# Reshaping a minibinder for an ABM domain-containing protein

The target is an ABM domain-containing protein from Actinomycetes.

Target sequence: MSTSQQIRGTARITIHEGRLEEFRRLAARCVEIVRAEEPGTLEYAFYLDADGTHWLVHERYRDSAAGLEHMDNIGALMEELSQVCTMTGEVCGTPSPELRAALEAGGVTVYEPADSAW

Starting minibinder: MAKKKFTKLETMVIVAALIKLLRENRKNGGKYRKKIIKILDFLAPNPTMRKPVAKVRKLLEESQ

Folding the sequences together gives this model.
């Protein structure tokens, strides 16, 4: 099973005051790109709280290369998103050195696998 | 520009782009090494990019 190579991520988003509509447009564009171009992105799901101020994104990639492909595909949109929200996140898995470098640059904490029912 | 304090998200995007260049460099026998070094030198003075640039330089060296 290739699940040992999978990279799971969670992004935690706080939307800047007055910027929800722009965030929604940018997020929708990200979803369309993933749907159209990223067979290696196994999960890409947005969730929100009652007033839409705080969002979560659950991400799952087949491997580190798929994670890097995702960053490359939506890089311009991620830059635009940085103007309308604050985002933090963490990753579970064992990223390649290259993916780890990008994650560390973004302040994303990496958690190594320990125990699982899988 | 180099004077701007990049957000963490912007920094991650920049590093991901540099990683793509490293991959292309490896695929092409080191053809882009000097170009990559120039980009790293351009980014290095930016305080937000100091540590990320050092990491990418190390990755470039290790691919040799």
């Amino acid at each position: 099973m290739s699940t040992s190579q999978q990279i799971r991520g969670t992004a935690r988003i706080t939307i800047h005051e007055g910027r929800l509509e722009e965030f929604r447009r940018l997020a929708a564009r990200c979803v369309e790109i993933v749907r159209a171009e990223e067979p290696g992105t196994l999960e890409y799901a947005f969730y929100l709280d009652a007033d839409g101020t705080h969002w979560l994104v659950h991400e799952r990639y087949r491997d580190s290369a798929a994670g890097l492909e995702h960053m490359d595909n939506i890089g311009a949109l991620m830059e635009e998103l940085s103007q309308v929200c604050t985002m933090t996140g963490e990753v579970c898995g064992t990223p390649s050195p290259e993916l780890r470098a990008a994650l560390e640059a973004g302040g994303v904490t990496v958690y190594e696998p320990a125990d699982s029912a899988w | 520009m180099a004077k701007k304090k990049f957000t963490k998200l912007e920094t991650m995007v920049i590093v991901a782009a540099l990683i793509k260049l490293l991959r292309e460099n490896r695929k092409n026998g080191g053809k882009y090494r000097k170009k990559i070094i120039k980009i790293l030198d351009f980014l290095a003075p930016n305080p937000t990019m100091r540590k990320p640039v050092a990491k990418v330089r190390k990755l470039l060296e290790e691919s040799q």

Structures and outcomes alike are computed here; none of them is a laboratory measurement.

## Helix 1 beside Met78 and Ser82

The first design makes L9M/T11S/A16E, three changes on the binder's helix 1, to the starting minibinder, which is the first parent. It is a far poorer predicted binder, and the parent stays. In the parent, Leu9 lies against target Met78, Ser82 and Met87, Thr11 against Ala105, and Ala16 against Met71. The model places the new design without confidence, so its contacts cannot be read. One likely problem is Glu16, which brings a charge to a spot where a small, nonpolar side chain had rested on a methionine.

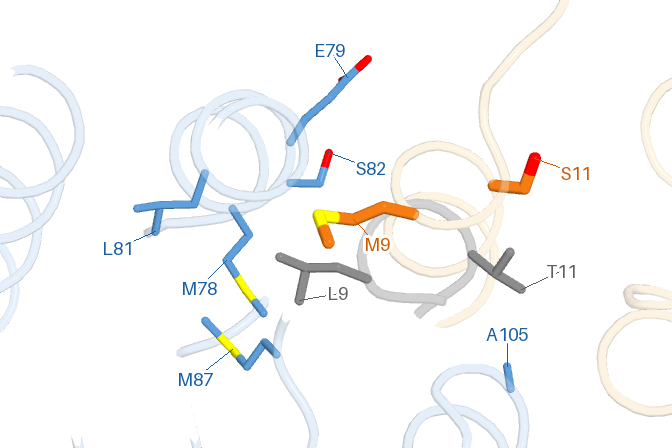
L9M and T11S, laid onto the earlier design's pose, near target residues including Met78, Ser82, Met87 and Ala105; the old side chains are gray, the new ones orange and the target's residues blue. Throughout, dashed lines are the polar contacts of just the one model drawn; the text follows the consensus of the predictions, so the two can differ.

The next design, L9V/V13Q, again changes helix 1, and it is a better predicted binder than the parent. Val9 keeps Met78 but gives up Ser82 and Met87. Gln13 keeps Gly75 but loses the touch on Met78 that Val13 had, and the binder's unchanged Met12 no longer reaches target Leu103. Fewer contacts do not explain a gain, and the two changes are not separated. Both carry forward into the new parent.

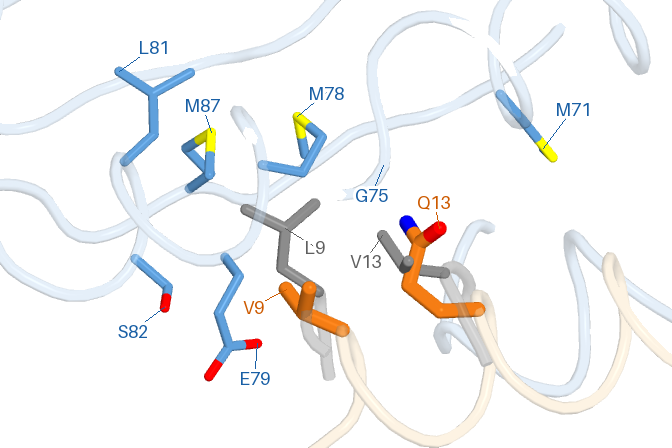
L9V and V13Q near target residues including Gly75, Met78, Ser82 and Met87.

## Met12, and helix 3 beside Glu98 and Glu104

M12W/K55Q/L59E changes the middle of helix 1 and two positions on helix 3. This design is predicted to bind far worse, so the parent is kept. The whole binder takes up a different pose. Trp12 leaves Met71 and Gly106 for Glu98, Ala101 and Ala105, while still touching Ala102. Lys55 had a salt bridge with target Glu104; Gln55 instead uses its side chain to hydrogen-bond the backbone of Gly106. Leu59 had rested on Pro97 and Glu98, and Glu59 holds no steady contact. A negative side chain is probably a poor replacement for a nonpolar one so near Glu98.

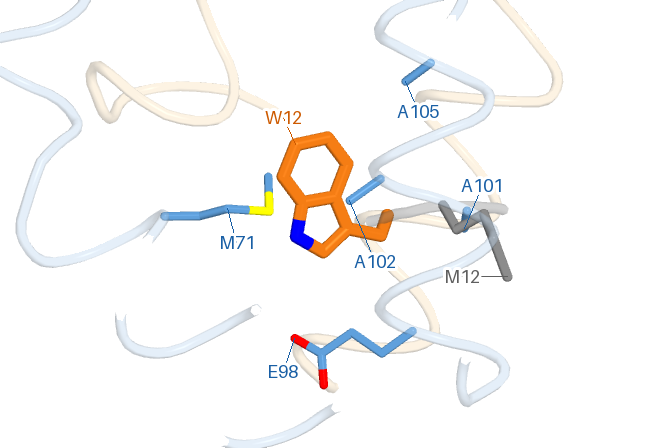
M12W, with the old binder laid onto the new pose, near target Met71, Glu98, Ala101, Ala102 and Ala105.

## The charged stretch of helix 1

R23E/R26N alters two arginines further along helix 1. It is a poorer predicted binder, though not drastically so, and the parent remains. Arg23 had only grazed target Ala65 and Leu68, whereas Arg26 had a salt bridge with Glu98. Now Glu23 sits close to Glu98 with the same charge, and Asn26 makes no steady contact. The pose shifts too: Thr7 gains a hydrogen bond to Glu79, but Thr11 loses Ala105 and Val15 loses Ala102. Trading attraction for repulsion at Glu98 is a plausible reason for the decline.

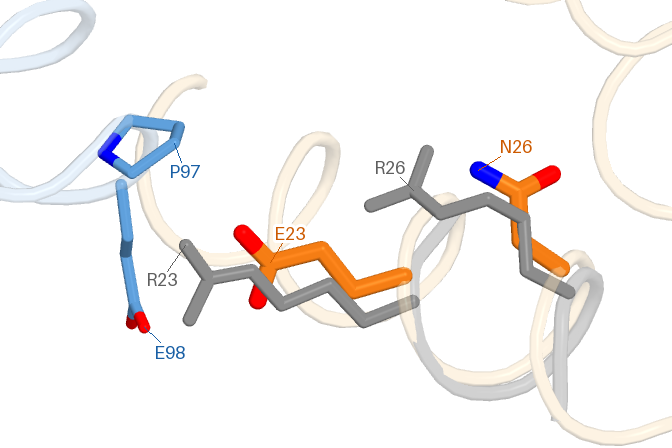
R23E and R26N, with the old binder laid onto the new pose, near target Pro97 and Glu98.

I19M/K20F comes next, on neighboring positions of the same helix. The prediction is far worse binding, and neither change is kept. In the parent, Ile19 lies against target Leu68 and Glu98, while Lys20 forms a salt bridge with Asp72. No trustworthy placement emerges for the new design. Phe20 has no charge with which to answer Asp72, which probably hurts, though Met19 may contribute as well.

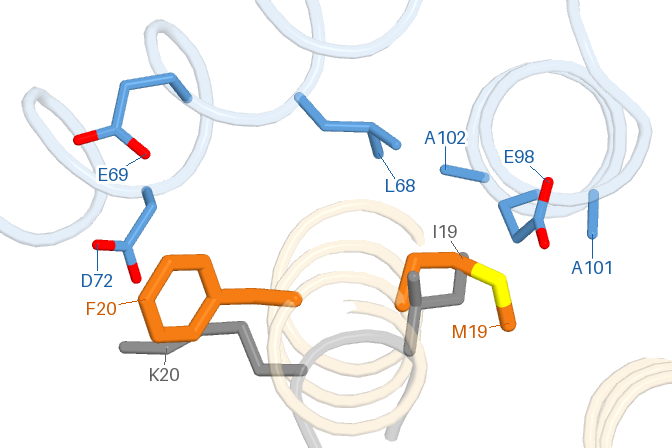
I19M and K20F near target residues including Leu68, Asp72 and Glu98.

K20Y/K55A/L59M changes one position on helix 1 and two on helix 3. It, too, is a far poorer predicted binder than the parent, which stands. Tyr20 only brushes target Asp72, and Ala55 has no steady contact where Lys55 had paired with Glu104. Met59 still touches Glu98 but not Pro97. The likeliest cost is the loss of two positive charges, each of which had faced an acidic target residue.

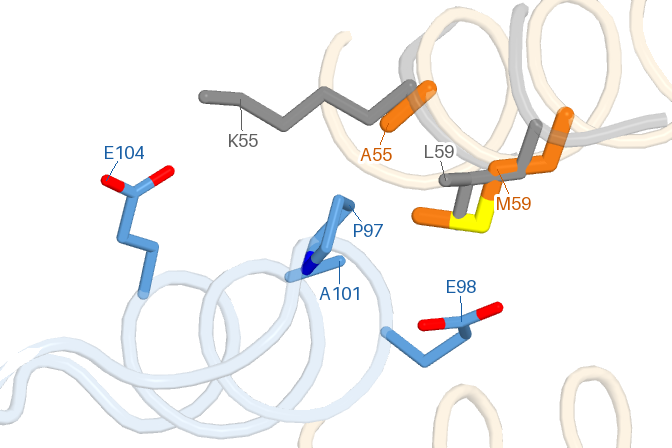
K55A and L59M near target Pro97, Glu98, Ala101 and Glu104.

## From Gly106 to Pro97

K8P/T11R/L59I touches the start of helix 1 and the far part of helix 3. The design is predicted to bind better, and all three changes enter the parent. Pro8 stays against target Gly106, as Lys8 did, and Ile59 keeps both Pro97 and Glu98. Arg11 still lies on Ala105 and adds a side-chain hydrogen bond to that residue's backbone. This new bond may account for some of the gain, but the three changes arrive together. Ile19 loses its contact with Leu68 along the way.

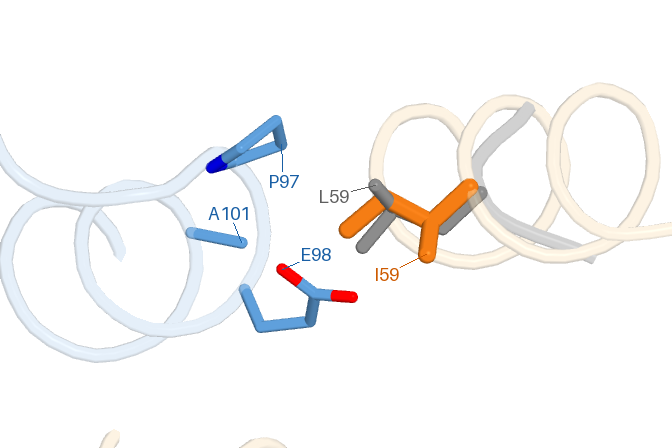
L59I near target Pro97, Glu98 and Ala101.

V15I/K20F/I59G follows, with two changes on helix 1 and one on helix 3. Its predicted binding is far worse, leaving the parent in place. Val15 had rested on target Ala101, Ala102 and Ala105, Lys20 had its salt bridge with Asp72, and Ile59 covered Pro97 and Glu98. The new pose is too uncertain to show what replaces these contacts. Gly59 has no side chain to cover Pro97, and that is one probable loss among three changes.

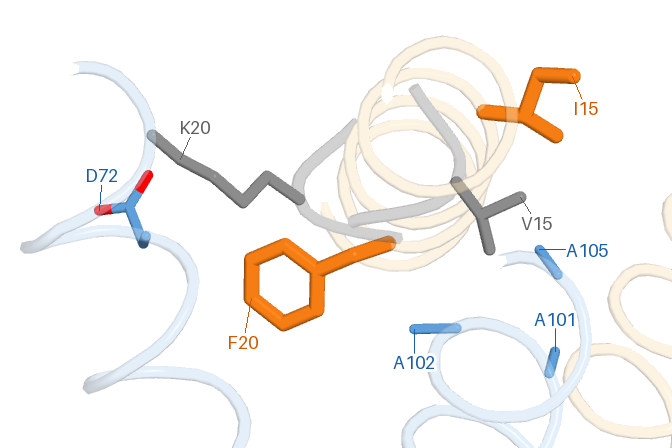
V15I and K20F, laid onto the earlier design's pose, near target Asp72, Ala101, Ala102 and Ala105.

K20M/R26K/I59E also spans helices 1 and 3, and it is another far poorer predicted binder, so nothing carries over. Lys20 is the parent's partner for target Asp72, Arg26 now only just reaches Glu98, and Ile59 sits on Pro97 and Glu98. The model again gives no dependable interface. Met20 is nonpolar and cannot replace the salt bridge, a reasonable explanation for part of the drop.

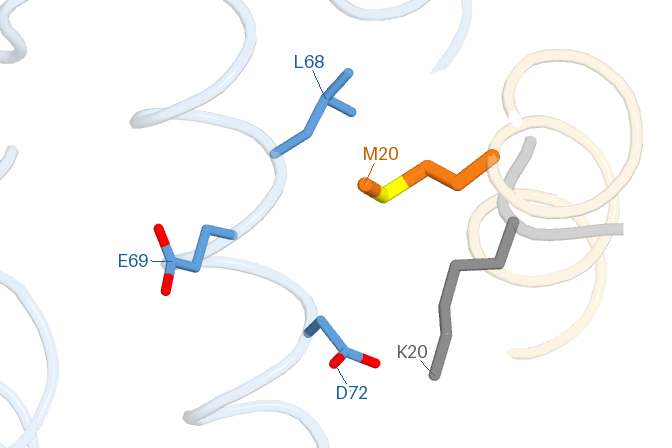
K20M, laid onto the earlier design's pose, near target Leu68, Glu69 and Asp72.

## Helix 1 from Met78 to the alanines

P8I/V9W/I19V places three changes along helix 1. Compared with the parent, it is predicted to bind far worse, and the parent holds. Ile8 remains on target Gly106 and Val19 on Glu98, while Trp9 keeps Met78 and adds Met87. Ala16 also gains Met71, but Gln13 loses its side-chain hydrogen bond to the backbone of Gly75. Trp9 may simply be too bulky for a place where Val fits, since extra contact brings no benefit here.

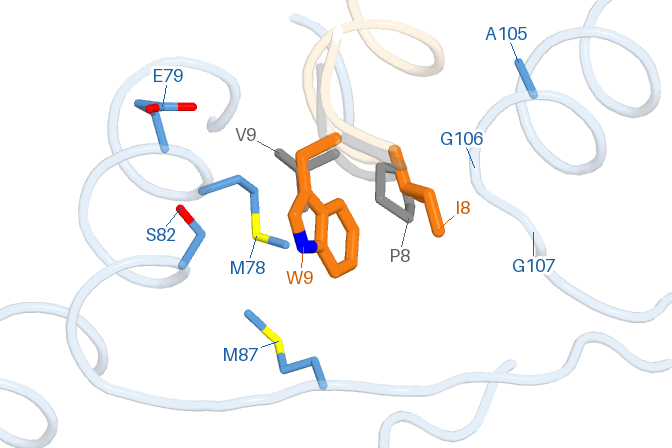
P8I and V9W near target residues including Met78, Met87, Gly106 and Gly107.

With V9K/I19E/R23K, three more helix 1 positions change. This is a far poorer predicted binder, and the parent is unchanged. Val9 had been on target Met78 and Ile19 on Glu98, with Arg23 just grazing Leu68. The new arrangement cannot be modelled with confidence. Glu19 would place a negative charge where the parent meets Glu98, so repulsion is a likely contributor.

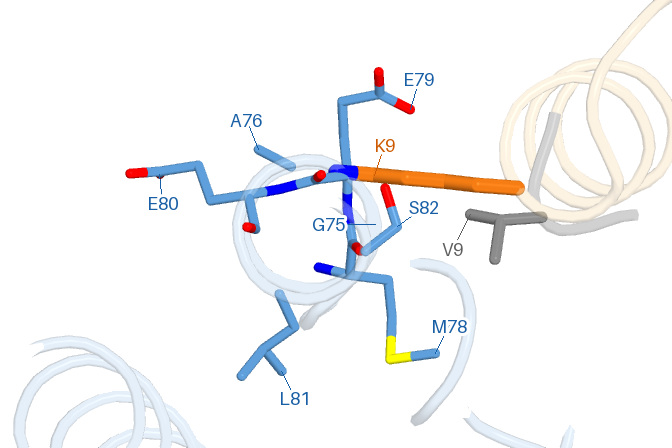
V9K, laid onto the earlier design's pose, near target residues including Gly75, Met78, Glu79 and Ser82.

P8T/V15A changes the start and middle of helix 1, and predicted binding again falls far below the parent's, which is retained. Thr8 still meets target Gly106. Ala15, however, touches only Ala101, where Val15 had also covered Ala102 and Ala105. Lys20 no longer lies against Asp72, and Glu10 moves away from the like charge of Glu79. The smaller side chain at position 15 probably leaves the alanine surface less well covered.

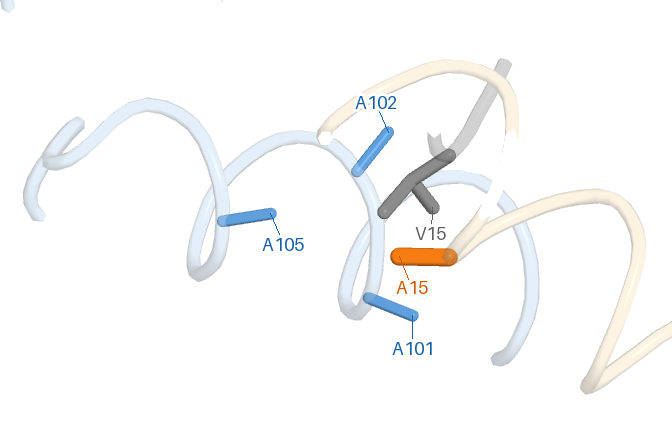
V15A near target Ala101, Ala102 and Ala105.

## Ile19, Lys20 and their neighbors

I19V/K20E/P52V combines two helix 1 changes with one on helix 3. The result is a far poorer predicted binder, and none of the three is adopted. The parent has Ile19 on target Glu98, Lys20 paired with Asp72 and Pro52 against Ala105. What the new side chains touch is unclear, because the pose is unreliable. Glu20 reverses the charge facing Asp72, turning a likely attraction into repulsion.

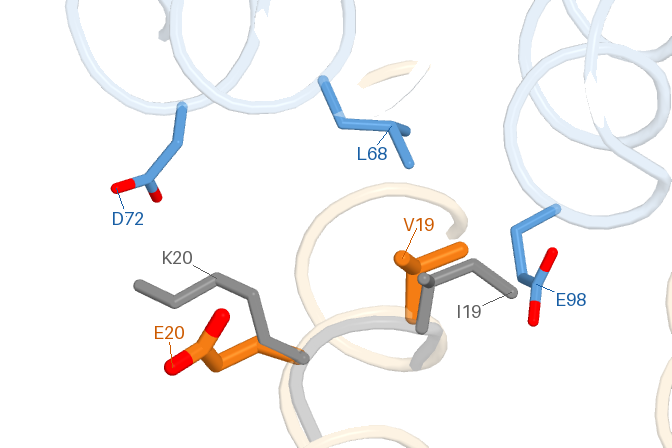
I19V and K20E, laid onto the earlier design's pose, near target Leu68, Asp72 and Glu98.

K20Y/R23F is a pair of aromatic changes on helix 1. It is predicted to bind far worse than the parent, which stays. Phe23 settles on target Leu68 and Glu98, where Arg23 had barely met Leu68, and Ile19 regains Leu68. Tyr20 loses steady contact with Asp72. The added nonpolar contact does not seem to make up for the missing salt bridge.

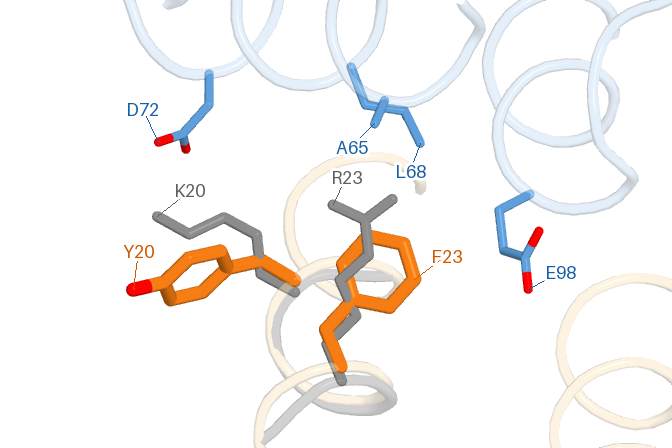
K20Y and R23F near target Ala65, Leu68, Asp72 and Glu98.

I19L/I59V swaps similar nonpolar side chains on helices 1 and 3. Even so, it is a far poorer predicted binder, and the parent keeps both isoleucines. Leu19 still lies on target Glu98, and Val59 still covers Pro97 and Glu98. The listed contacts are the same before and after, so they do not explain the result.

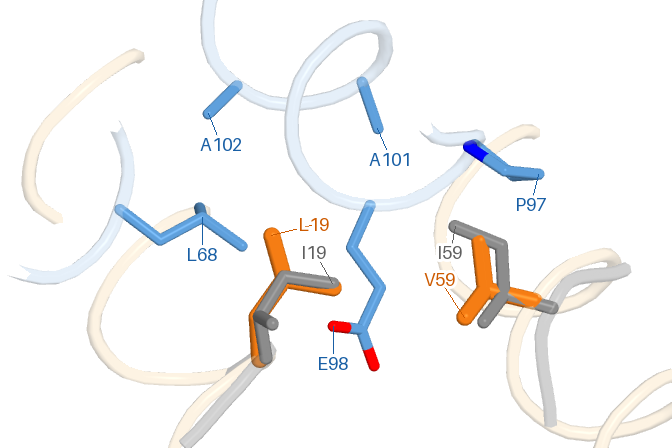
I19L and I59V near target residues including Leu68, Pro97, Glu98 and Ala102.

## Beyond the contact, and the middle of helix 1

M1L/V53A changes the loop at the chain's start and one helix 3 position, neither in steady contact with the target before or after. The design is a better predicted binder, and both changes join the parent. The only difference at the interface is that Ile19 again reaches target Leu68. That alone is thin evidence, and the cause stays open.

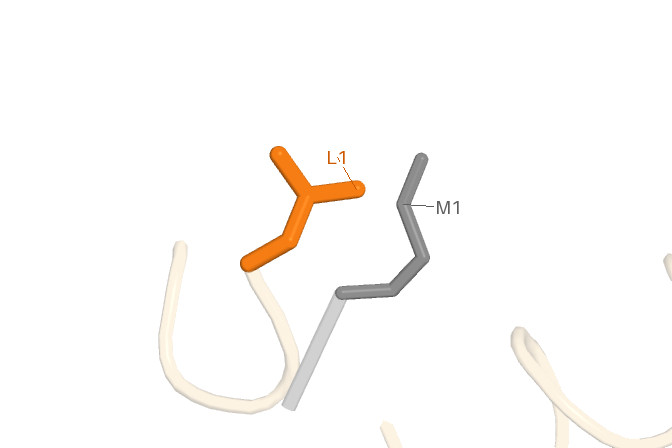
M1L, with no target residue close enough to be drawn.

E10W/R11D/I19V returns to helix 1. It is predicted to bind far worse, so the parent is kept. Trp10 lies on target Glu79, where Glu10 had been an unfavorable like charge, and Val19 keeps Leu68 and Glu98. Ala16, Pro52 and Lys55 pick up contacts with Met71, Glu104 and Arg100. Asp11 still touches Ala105 but lacks the hydrogen bond Arg11 made to its backbone, a loss that may outweigh these gains.

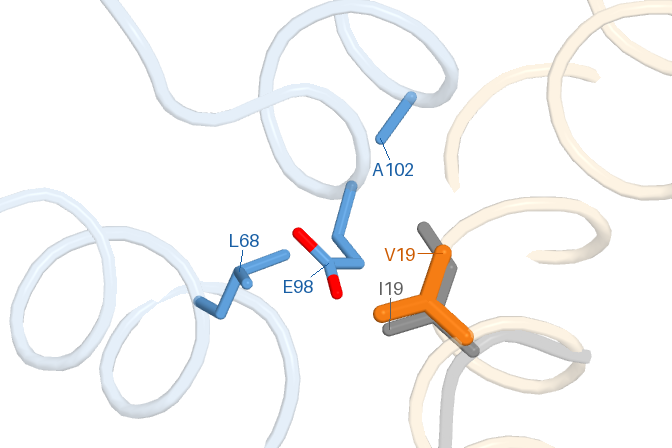
I19V near target Leu68, Glu98 and Ala102.

M12A/A16L/L60F changes two helix 1 positions and one on helix 3. It is a better predicted binder than the parent, and all three changes are carried forward. Met12 had covered target Met71, Ala102 and Gly106; Ala12 barely reaches that area. Leu16 instead lies on Met71 and Ala102, where Ala16 had only grazed Ala102. Position 60 has no steady target contact either way. Ile19 loses Leu68 and Arg26 its salt bridge with Glu98, so the gain comes despite some losses. Leu16 may take over the nonpolar role of Met12.

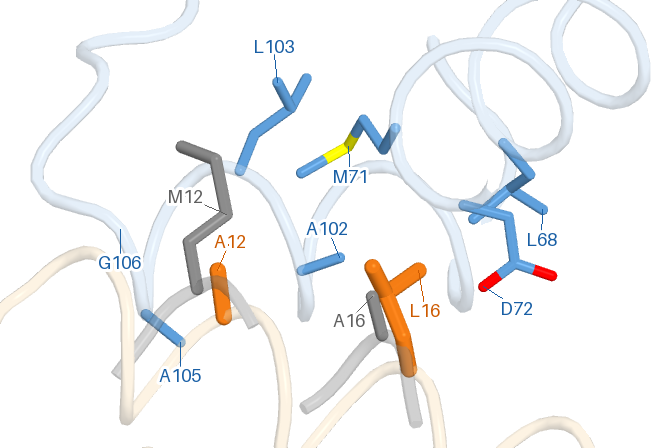
M12A and A16L near target residues including Met71, Ala102, Ala105 and Gly106.

This last design is the overall best, and is predicted to bind far better than the starting minibinder.

Final sequence: LAKKKFTPVERAQIVLALIKLLRENRKNGGKYRKKIIKILDFLAPNPTMRKPAAKVRKIFEESQ

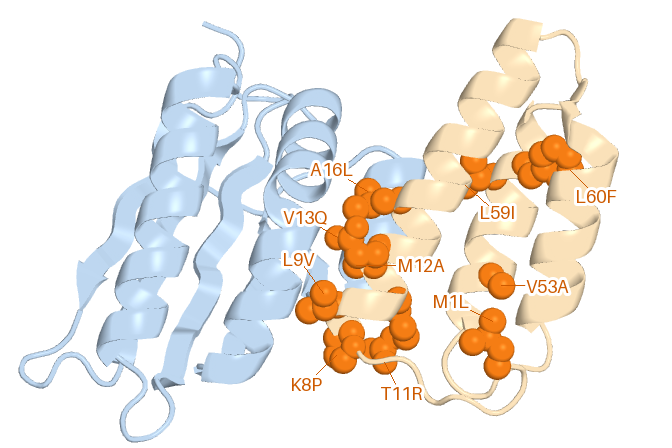
The whole final complex, with the target pale blue, the binder pale orange and the side chains that differ from the start shown as orange spheres.

## What this target wants from a binder

The predictions favor a helix 1 that is nonpolar where it meets target methionines and alanines, and positively charged where it meets Asp72. Every change was tested in company, so these are patterns rather than isolated effects.

Lys20 is the most consistent: Phe, Tyr, Met and Glu all appear only in far poorer predicted binders, and the final model keeps its salt bridge with Asp72. Lys55, facing Glu104, also looks worth keeping, since both designs that replace it fall far behind.

At position 9, Val is favored beside Met78; Met, Trp and Lys do poorly in their combinations. Val15 suits the alanine surface, with both smaller Ala and larger Ile in failing sets. Leu16 with Ala12 is favored near Met71 and Ala102, while Glu16 and Trp12 are not. Arg11 offers a hydrogen bond to the backbone of Ala105, and Gln13 sits well enough by Gly75. Pro8 is favored at Gly106 over the Ile and Thr tried later.

Ile is the safest choice at 19 and 59, near Glu98 and Pro97. Even close relatives appear in far poorer designs, for reasons the contacts do not reveal. Avoid adding negative charge near Glu98 or Asp72. Arg26 is less clear, because the best design does without its salt bridge. Finally, positions away from the target, such as 1, 53 and 60, deserve attention: changes there feature in better predicted binders, though their own share is unknown.